Client: The target is a DUF4276 family protein from Quadrisphaera, and the binder is a nanobody numbered sequentially along its chain.
Target sequence: MPDPQDLVGVLVEGETDLPAVDSLLASCGLARDAARTIVALGKGQLDSRIASVNRNARRQRWFVLRDLDRDGGRCALVLRRSLLAPERQEPDLVLRIAVTSLESWLLADSEAFAEHFKVPLSKVPGRPDDLDDAKVALVNACRSSQSRAVRAGMVPPAQTRRRVGPEYVALIGDYCREAWRPTVAATGSPSLERALRDIRRRFGGDS
Starting nanobody, the first baseline: QVQLQESGGGLVQPGGSLRLSCAASGTPIGLYQMGWYRQAPGKERELVASILPDGDAMYAESVEGRFTISRDNVKNTLYLQMNSLKPEDTAMYYCRDVLGDSWGQGTQVTVSS

Modelled complex:
Amino acid sequence: MPDPQDLVGVLVEGETDLPAVDSLLASCGLARDAARTIVALGKGQLDSRIASVNRNARRQRWFVLRDLDRDGGRCALVLRRSLLAPERQEPDLVLRIAVTSLESWLLADSEAFAEHFKVPLSKVPGRPDDLDDAKVALVNACRSSQSRAVRAGMVPPAQTRRRVGPEYVALIGDYCREAWRPTVAATGSPSLERALRDIRRRFGGDS
Amino acid sequence: QVQLQESGGGLVQPGGSLRLSCAASGTPIGLYQMGWYRQAPGKERELVASILPDGDAMYAESVEGRFTISRDNVKNTLYLQMNSLKPEDTAMYYCRDVLGDSWGQGTQVTVSS
């Protein structure tokens, strides 16, 4: 059982974000509090809960992960401020914006991504925070995989409306648990570097 | 170990209604974020409705206004009231602790004219 001092409440847009959040918190010596994990059904439901989570942060630590996407005029600072207004942010709330989405953070460890998914390193985008649609870019990189299982699992079937393959959630989860290194990815993602810094500053007493 | 048993599915015409039930044993469902998922053939499972321990509910856009999640903590049973059903609601429906590890057998809902 994790030490209660190391537990962090979590609010995310969907359950597919949780493996990445678990890896991120673990890299800071922290663990997600299963009893205080809220999986929203998309960004609208997440946004509407930020005020109540902020108020709870008077008593308990909370981490909120929200994708930038095309919101806030594509400016993470603008979006973050609008999500908190008019509330004053409590010290034990960490609210961070993934630029341009969580998939950008996952791509930012390009060597781990290439090795895990059997994709040529040259096909992994070099500036993931500049991607217009990081999920599309991630799936497109997987089209180049030498693994048939990766292509079949990650890439949507032709002639469908789907954006991702049928095994996307499971395979991304495996990547997050087995290979993705948040501290390495942070060197290639300013928004991830800021998220790690904020977690350490607000939740880490010793670093 | 929690056991969850879904029931109440069936064949219904477009515009019709069904009420799904999920009987739980082994732990009080009121302590967890519980949800209803659905899976159409060849597609991924998706969370369509959930209810937090405090009773607050969330819905996917595709079902908002038509589906209502609820629970009875005395009977330890989760419900999904589905109204104004459409052919695209056809799927196997599952109840689940959103953070849980396993899936039950589900209950089939088929909306066909």
């Amino acid at each position: 059982m994790p030490d209660p001092q190391d537990l962090v409440g979590v609010l995310v847009e969907g359950e597919t974000d949780l493996p990445a959040v678990d890896s991120l918190l673990a890299s800071c010596g922290l663990a997600r509090d299963a009893a205080r994990t809220i999986v929203a059904l998309g960004k609208g439901q997440l946004d509407s809960r930020i005020a109540s989570v902020n108020r709870n942060a008077r008593r308990q630590r909370w981490f909120v992960l929200r994708d930038l996407d095309r919101d806030g005029g594509r400016c993470a600072l603008v979006l973050r401020r609008s999500l908190l207004a008019p509330e004053r942010q409590e010290p034990d709330l960490v609210l961070r914006i993934a630029v341009t989405s969580l998939e950008s953070w996952l791509l930012a460890d390009s060597e781990a991504f290439a090795e895990h998914f059997k994709v040529p390193l040259s096909k992994v985008p070099g500036r993931p925070d500049d991607l217009d649609d990081a999920k599309v870019a991630l799936v497109n990189a997987c089209r180049s995989s030498q693994s048939r299982a990766v292509r079949a699992g990650m890439v949507p079937p032709a002639q469908t409306r789907r954006r991702v393959g049928p095994e996307y959630v499971a395979l991304i989860g495996d990547y997050c648990r087995e290979a993705w290194r948040p501290t390495v990815a942070a060197t290639g993602s300013p928004s991830l570097e800021r998220a790690l810094r904020d977690i350490r500053r607000r939740f880490g007493g010793d670093s | 170990q929690v056991q969850l048993q879904e029931s109440g599915g069936g064949l219904v015409q477009p515009g019709g209604s069904l009420r799904l039930s999920c009987a739980a044993s082994g732990t009080p469902i009121g302590l967890y974020q519980m949800g209803w998922y659905r899976q159409a053939p060849g597609k991924e499972r998706e969370l369509v409705a959930s209810i937090l321990p405090d009773g607050d509910a969330m819905y996917a856009e595709s079902v908002e206004g038509r589906f209502t999640i609820s629970r009875d903590n005395v009977k330890n049973t989760l419900y999904l009231q589905m109204n104004s059903l459409k052919p695209e609601d056809t799927a196997m429906y599952y109840c689940r602790d959103v953070l849980g590890d396993s899936w039950g057998q589900g209950t089939q809902v088929t909306v066909s004219s």
Every structure and every binding outcome we discuss is computed by a model; none has been measured. The first variant combines four edits: L31I and M34W in CDR1, with P53S and D56E in CDR2. How does it fare?

Consultant: It is a far poorer predicted binder than the baseline, so none of the four edits is kept. In the baseline, binder D56 forms a salt bridge with target R49, while L31, M34 and P53 have no lasting contact with the target. The variant has no reliable predicted placement, so there are no new contacts to read. D56E keeps the negative charge on a longer side chain, and M34W adds a lot of bulk, but with four edits made together the loss can't be pinned on any one.

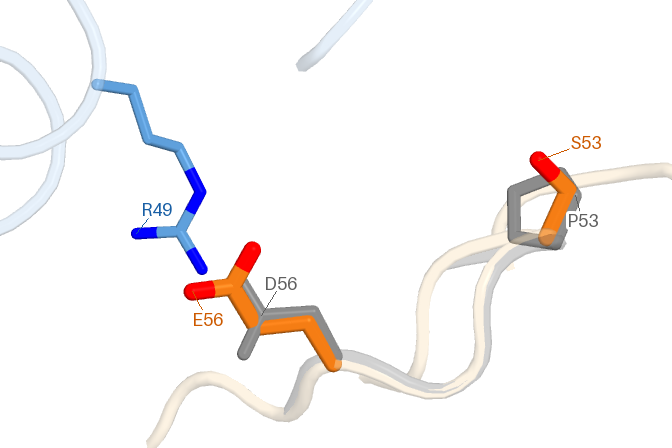
D56E and P53S, with the variant laid onto the earlier design's pose: old side chains gray, new ones orange, target R49 blue. Throughout, dashed lines are the polar contacts of just the one model drawn; the text follows the consensus of the predictions, so the two can differ.

Client: Take D56 alone, then. What does D56Q do, swapping the acid for a neutral amide?

Consultant: It is computed to be unfavorable, a plain loss, and D56 stays. The baseline's salt bridge to target R49 becomes a hydrogen bond from Q56 to the same arginine. The partner is still reached, but the opposite charge is gone. That is probably why the prediction drops: a positively charged arginine is better matched by an acid than by a neutral amide.

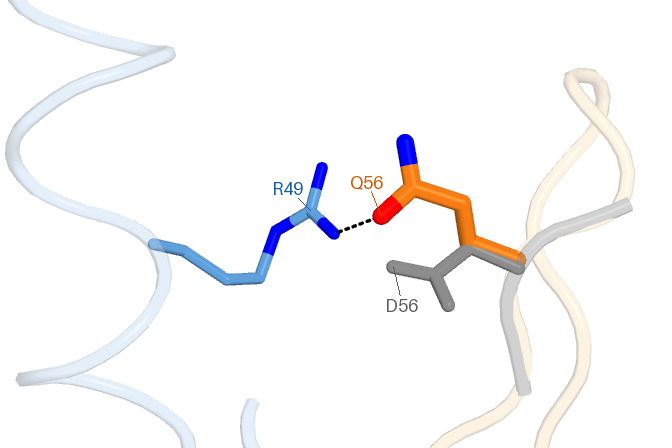
D56Q beside target R49.

Client: The next variant is in CDR3: R96Y, a positive charge traded for an aromatic ring with a hydroxyl. Does the model favor it?

Consultant: No, it is strongly disfavored by the calculation, and the baseline is unchanged. Binder R96 forms a salt bridge with target E15. Tyrosine is polar at its tip but carries no positive charge to pair with that acid, which may be what costs the variant its predicted binding. The model gives no dependable pose for Y96, so its new surroundings remain unknown.

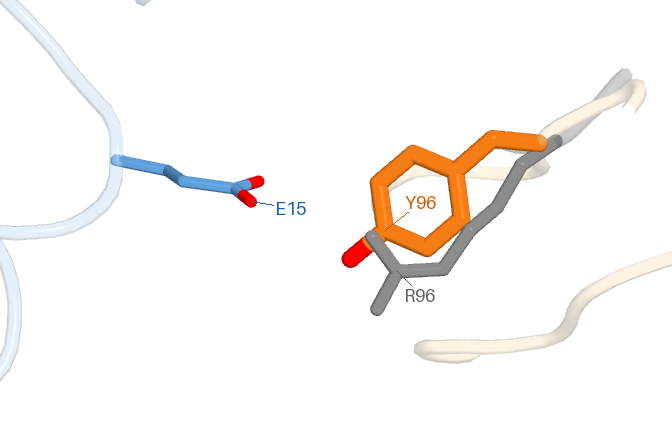
R96Y near target E15, with the variant laid onto the earlier design's pose.

Client: Staying in CDR3, how about L99F, one hydrophobic side chain for a larger, aromatic one?

Consultant: The model makes this variant much less likely to bind, and L99 is retained. In the baseline, L99 rests against target A34 and T37, both small residues. Phenylalanine is also greasy, so loss of hydrophobic character can't be the reason; its greater size may suit this spot badly. That stays tentative, since the variant's pose is not reliable.

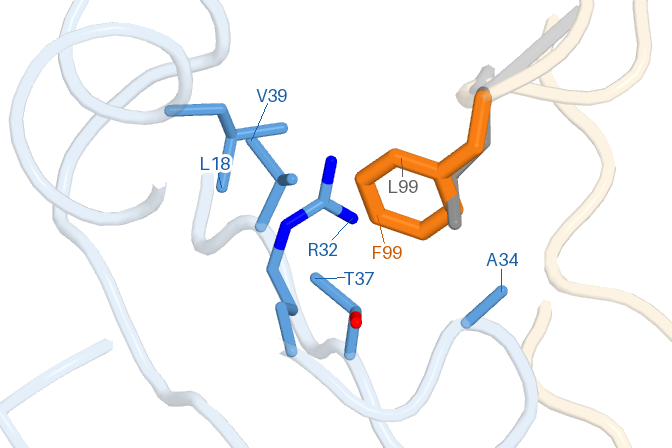
L99F with target L18, R32, A34, T37 and V39.

Client: Now L99F comes with three CDR2 edits: L52N, D56K and Y59D. What happens to the four together?

Consultant: A large predicted loss, and the baseline carries on without them. Three baseline contacts are put at risk: L52 against target I38, the D56 salt bridge with target R49, and L99 against target A34 and T37. Y59 only grazes target L41 and Q45. D56K would set a positive charge where an acid had faced an arginine, an expected repulsion. L99F is already unfavorable alone, so the separate shares of the other three edits stay unknown.

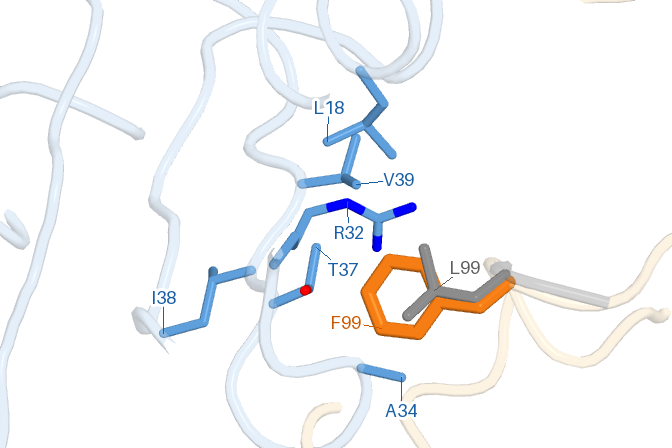
L99F with target L18, R32, A34, T37, I38 and V39, the variant laid onto the earlier design's pose.

Client: Next is a single CDR3 edit, D101T, which replaces an acid with a small, neutral polar residue. Better or worse?

Consultant: Better: it is favored by the calculation, and D101T is carried forward in the new baseline. The contacts don't explain why. Neither D101 nor T101 has a lasting contact with the target. The one gain appears elsewhere, where the backbone of binder A57 now hydrogen-bonds to target R49. The edit removes a negative charge, but whether that matters is open.

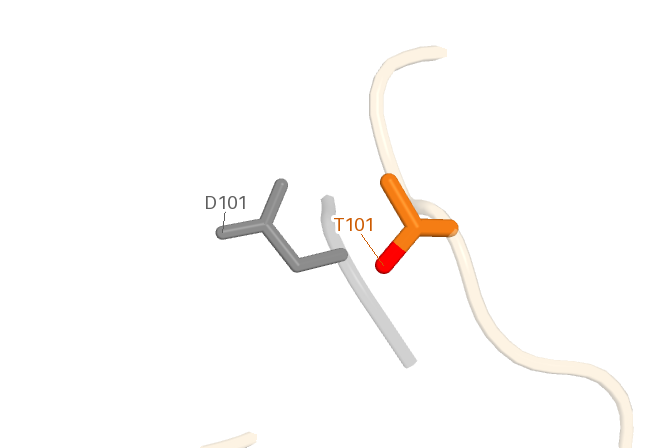
D101T, with no target residue close enough to be drawn.

Client: On that baseline, consider I29V in CDR1, D56G in CDR2, and L99F and T101E in CDR3. Does this set help?

Consultant: It is a far poorer predicted binder, and T101 stays in place. D56G removes the side chain that pairs with target R49, and L99F repeats a swap that is unfavorable by itself. T101E brings back a negative charge at 101, though neither that position nor I29 has a lasting contact in the baseline. The model offers no trustworthy pose, and the four effects can't be separated.

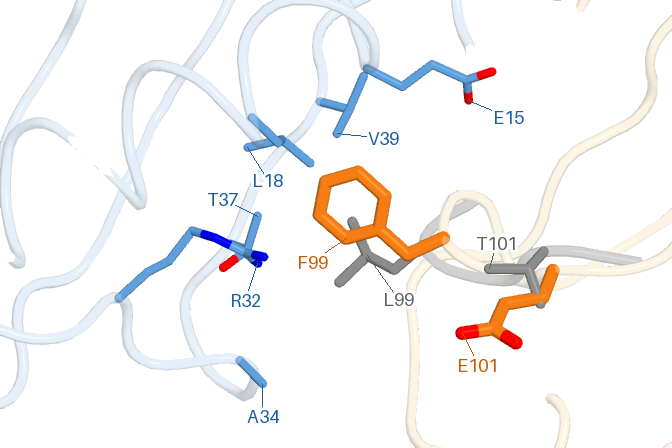
L99F and T101E with target E15, L18, R32, A34, T37 and V39, the variant laid onto the earlier design's pose.

Client: Return to position 96 with R96N, a shorter, neutral polar residue. How does the model judge it?

Consultant: It predicts a large loss, and R96 remains. Like tyrosine before it, asparagine has no positive charge to offer target E15, the salt-bridge partner of R96. Two quite different neutral residues have now failed here one at a time, which suggests that the charge matters in this binding pose. No confident placement is available to show what N96 does instead.

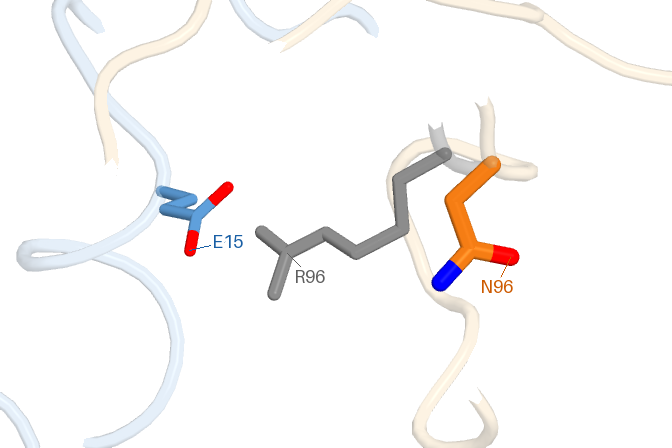
R96N near target E15.

Client: In CDR2, what does Y59W do, with one aromatic residue replacing another?

Consultant: Practically nothing: the model rates it level with the baseline, so Y59 is kept. Tyrosine only brushes target L41 and Q45, and tryptophan does the same. With so light a contact before and after, a larger ring has little to gain or lose.

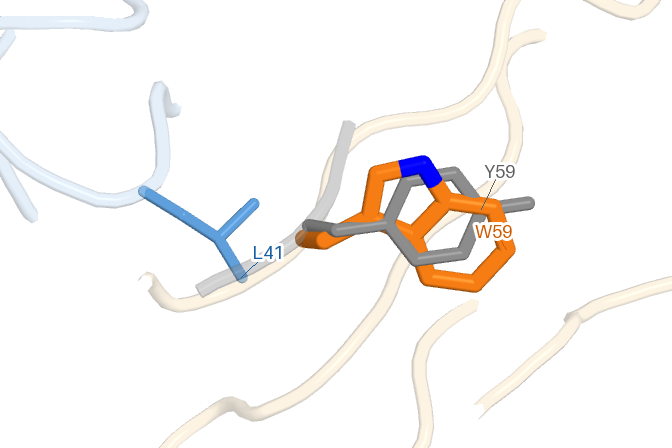
Y59W beside target L41.

Client: The next variant combines L52I, A57L and Y59F in CDR2 with L99M in CDR3, all of them hydrophobic replacements. Is it an improvement?

Consultant: It is less likely to bind, by the model, though the drop is not drastic, and the baseline stands. M99 keeps the contact with target T37 and adds target L18. The backbone of F59 gains a hydrogen bond to target Q45. Against that, the backbone hydrogen bond from position 57 to target R49 disappears, and binder M58 no longer rests on target A40. I52 makes the same light contacts as L52. The losses may outweigh the gains, but no single edit can be blamed.

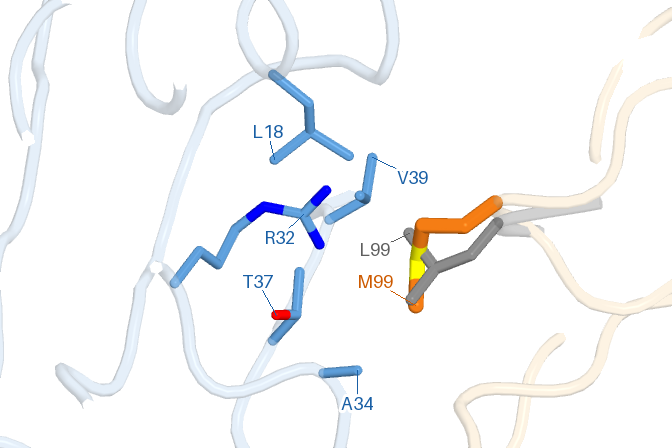
L99M with target L18, R32, A34, T37 and V39.

Client: Would a positive charge at position 59 do more? The edit is Y59R.

Consultant: There is no predicted gain or loss worth the name, and Y59 stays. R59 grazes target L41 and Q45 just as tyrosine does. Elsewhere, the backbone of binder G42 picks up a hydrogen bond to target R162, without a visible benefit in the prediction. Position 59 seems tolerant, probably because its side chain does so little in this pose.

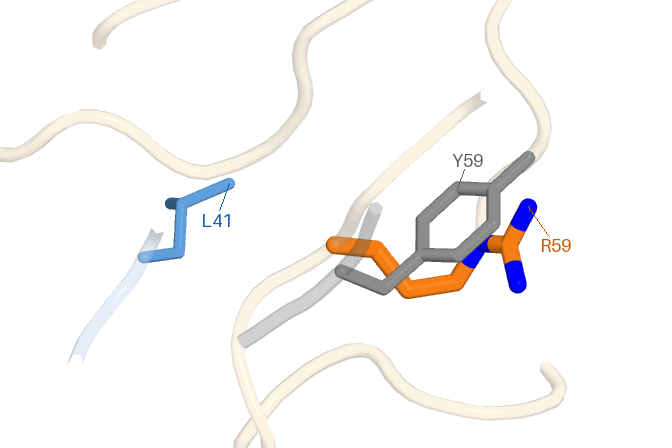
Y59R beside target L41.

Client: Now four edits at once: L31Q in CDR1, Y59H in CDR2, and R96Y and L99R in CDR3. What is the verdict?

Consultant: This variant is a better predicted binder, and all four edits enter the new baseline alongside D101T. The modelled pose shifts, so the interface is partly rebuilt. R99 now lies against target A34, while Y96 has no lasting contact and the salt bridge from R96 to target E15 is gone. Binder Y37 also loses its hydrogen bond to E15, V98 leaves target V39, and the A57 backbone lets go of target R49. In return, Y32 settles on target A34 and A35, and the side chain of Q39 hydrogen-bonds to the backbone of target P166. Q31 just touches A35, and H59 stays as marginal as Y59. R96Y is strongly unfavorable alone in the earlier pose, so its acceptance here probably depends on the new context. Which edit drives the gain is unresolved.

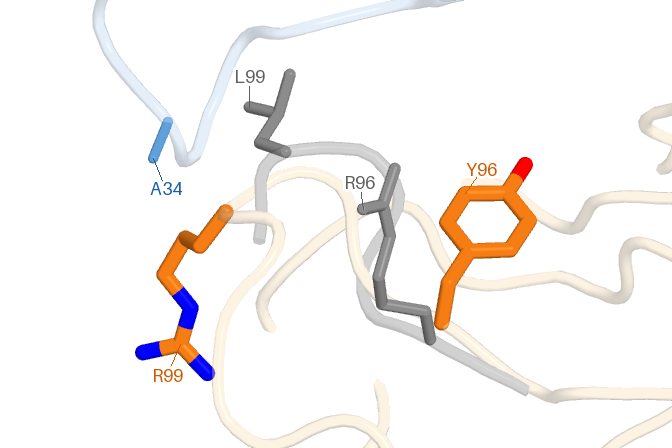
L99R and R96Y with target A34, the old binder laid onto the new pose.

Client: With that baseline, try S50W in CDR2, a very small residue replaced by a very large one. What does the model say?

Consultant: It is strongly disfavored, and S50 is kept. Serine lightly touches target V39 and L41, so it sits close to the target surface without doing much. Tryptophan's bulk may simply be too much there. With no dependable pose for the variant, that is an inference from size alone.

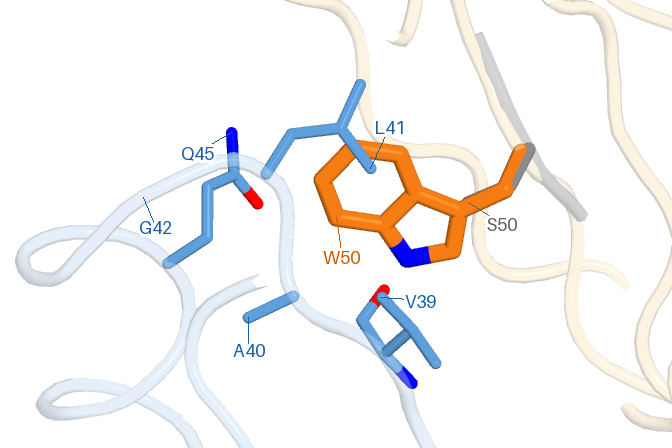
S50W with target V39, A40, L41, G42 and Q45, the variant laid onto the earlier design's pose.

Client: What about Y32I in CDR1 together with P53S, D56S and M58V in CDR2?

Consultant: A large predicted loss, so the baseline doesn't move. The edits touch several working contacts: Y32 on target A34 and A35, the D56 salt bridge with target R49, and M58 lying across target A40, L41, Q45 and R49. P53 only skims A35. Serine can't supply the charge of D56, and valine is shorter than methionine, so both could plausibly hurt. Their shares can't be told apart, and the new pose is unreliable.

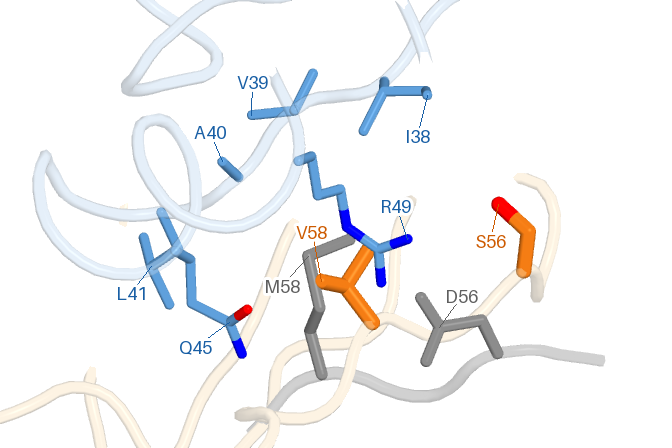
M58V and D56S with target I38, V39, A40, L41, Q45 and R49.

Client: Next come Q33E in CDR1, D56E and H59N in CDR2, and R99E in CDR3. How do they do as a set?

Consultant: Much worse than the baseline, by the model, and none is adopted. Q33 both rests on target V39 and hydrogen-bonds to its backbone through the side chain, D56 pairs with target R49, and R99 lies against target A34. H59 is only a light contact. Q33E adds a negative charge and R99E reverses a positive one, while D56E keeps its charge. The model finds no confident arrangement, so the culprit, or culprits, can't be named.

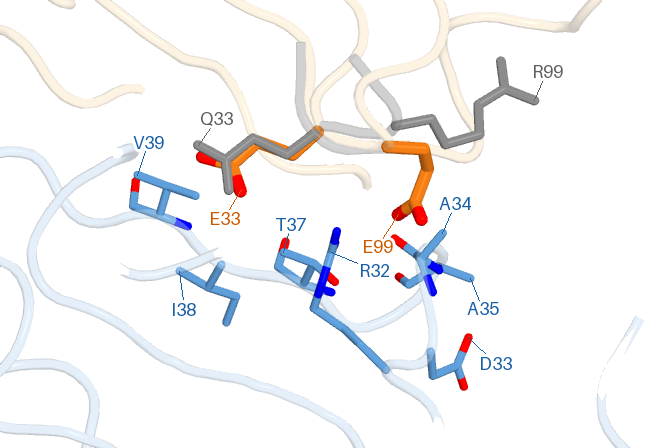
Q33E and R99E with target R32, D33, A34, A35, T37, I38 and V39, the variant laid onto the earlier design's pose.

Client: Position 56 once more, alone: D56Y, an acid replaced by a large aromatic residue. Any better?

Consultant: No, it is computed to be unfavorable, a plain loss, and D56 holds its place. The salt bridge with target R49 gives way to a glancing touch from Y56, and binder M58 loses its own contact with that arginine. As with glutamine, the missing negative charge is the likeliest reason.

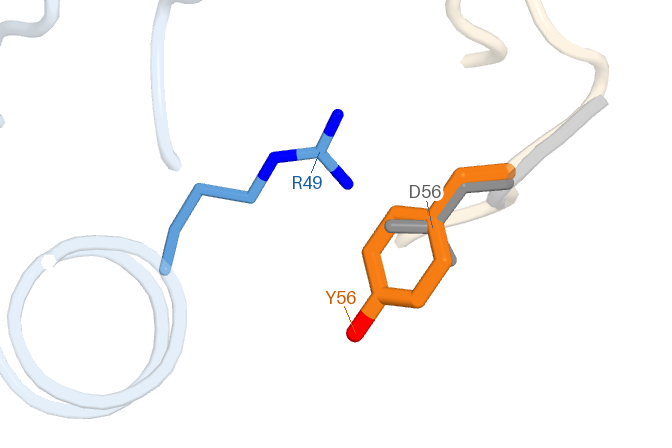
D56Y beside target R49.

Client: And L52F in CDR2, a larger hydrophobic residue in place of leucine?

Consultant: The calculation puts it far below the baseline, and L52 is retained. Leucine rests on target I38. Phenylalanine is hydrophobic too, so size or shape is a likelier problem than polarity. The variant's pose is too uncertain to show where the ring would go.

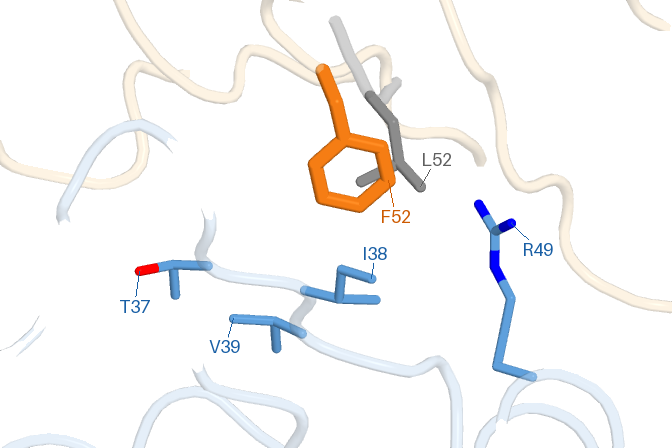
L52F with target T37, I38, V39 and R49.

Client: Which design stands at the end, and what separates it from the start?

Consultant: The best design carries L31Q, Y59H, R96Y, L99R and D101T. It is a far better predicted binder than the start, though its modelled interface is only moderately certain.
Final nanobody: QVQLQESGGGLVQPGGSLRLSCAASGTPIGQYQMGWYRQAPGKERELVASILPDGDAMHAESVEGRFTISRDNVKNTLYLQMNSLKPEDTAMYYCYDVRGTSWGQGTQVTVSS

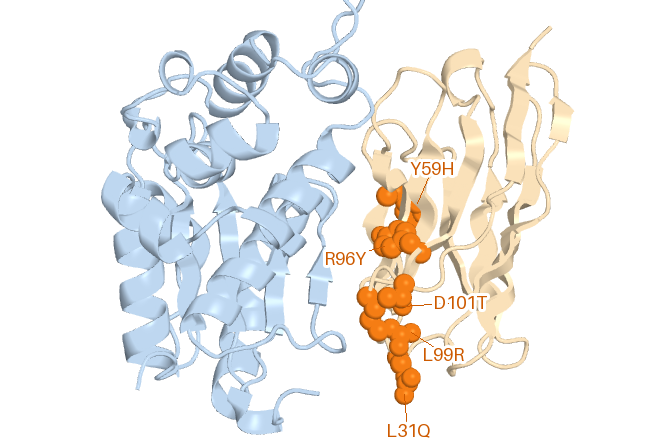
The whole final complex, target pale blue and binder pale orange, with the side chains that differ from the start as orange spheres.

Client: So what does this target want from a binder?

Consultant: The predictions favor an acid facing target R49. Aspartate at binder position 56 does this, and both glutamine and tyrosine are worse there when tried alone. Glutamate appears only within failed combinations, so it isn't settled.

Next to that, they favor a hydrophobic side chain of the right size on target I38. Leucine at 52 fills the role, and phenylalanine is strongly disfavored. M58 covers target A40, L41, Q45 and R49, and is worth keeping, although its replacement was tried only in company. The same caution applies to Q33, which holds target V39, and to Y32, which lies on A34 and A35.

Target E15 attracts a positive charge. In the starting pose R96 provides it, and neutral replacements made alone fail badly. In the final pose, framework R45 forms a salt bridge with E15, and Y96 is tolerated. Position 99 also depends on context: phenylalanine fails alone in the starting pose, while arginine is accepted as part of the set that shifts the pose.

Avoid great bulk at position 50, where tryptophan is strongly disfavored. Expect little from position 59, where tryptophan and arginine change nothing alone. At 101, threonine is favored over aspartate for reasons the contacts don't reveal. One untested weak point remains: binder K43 lies against target R162, a like charge.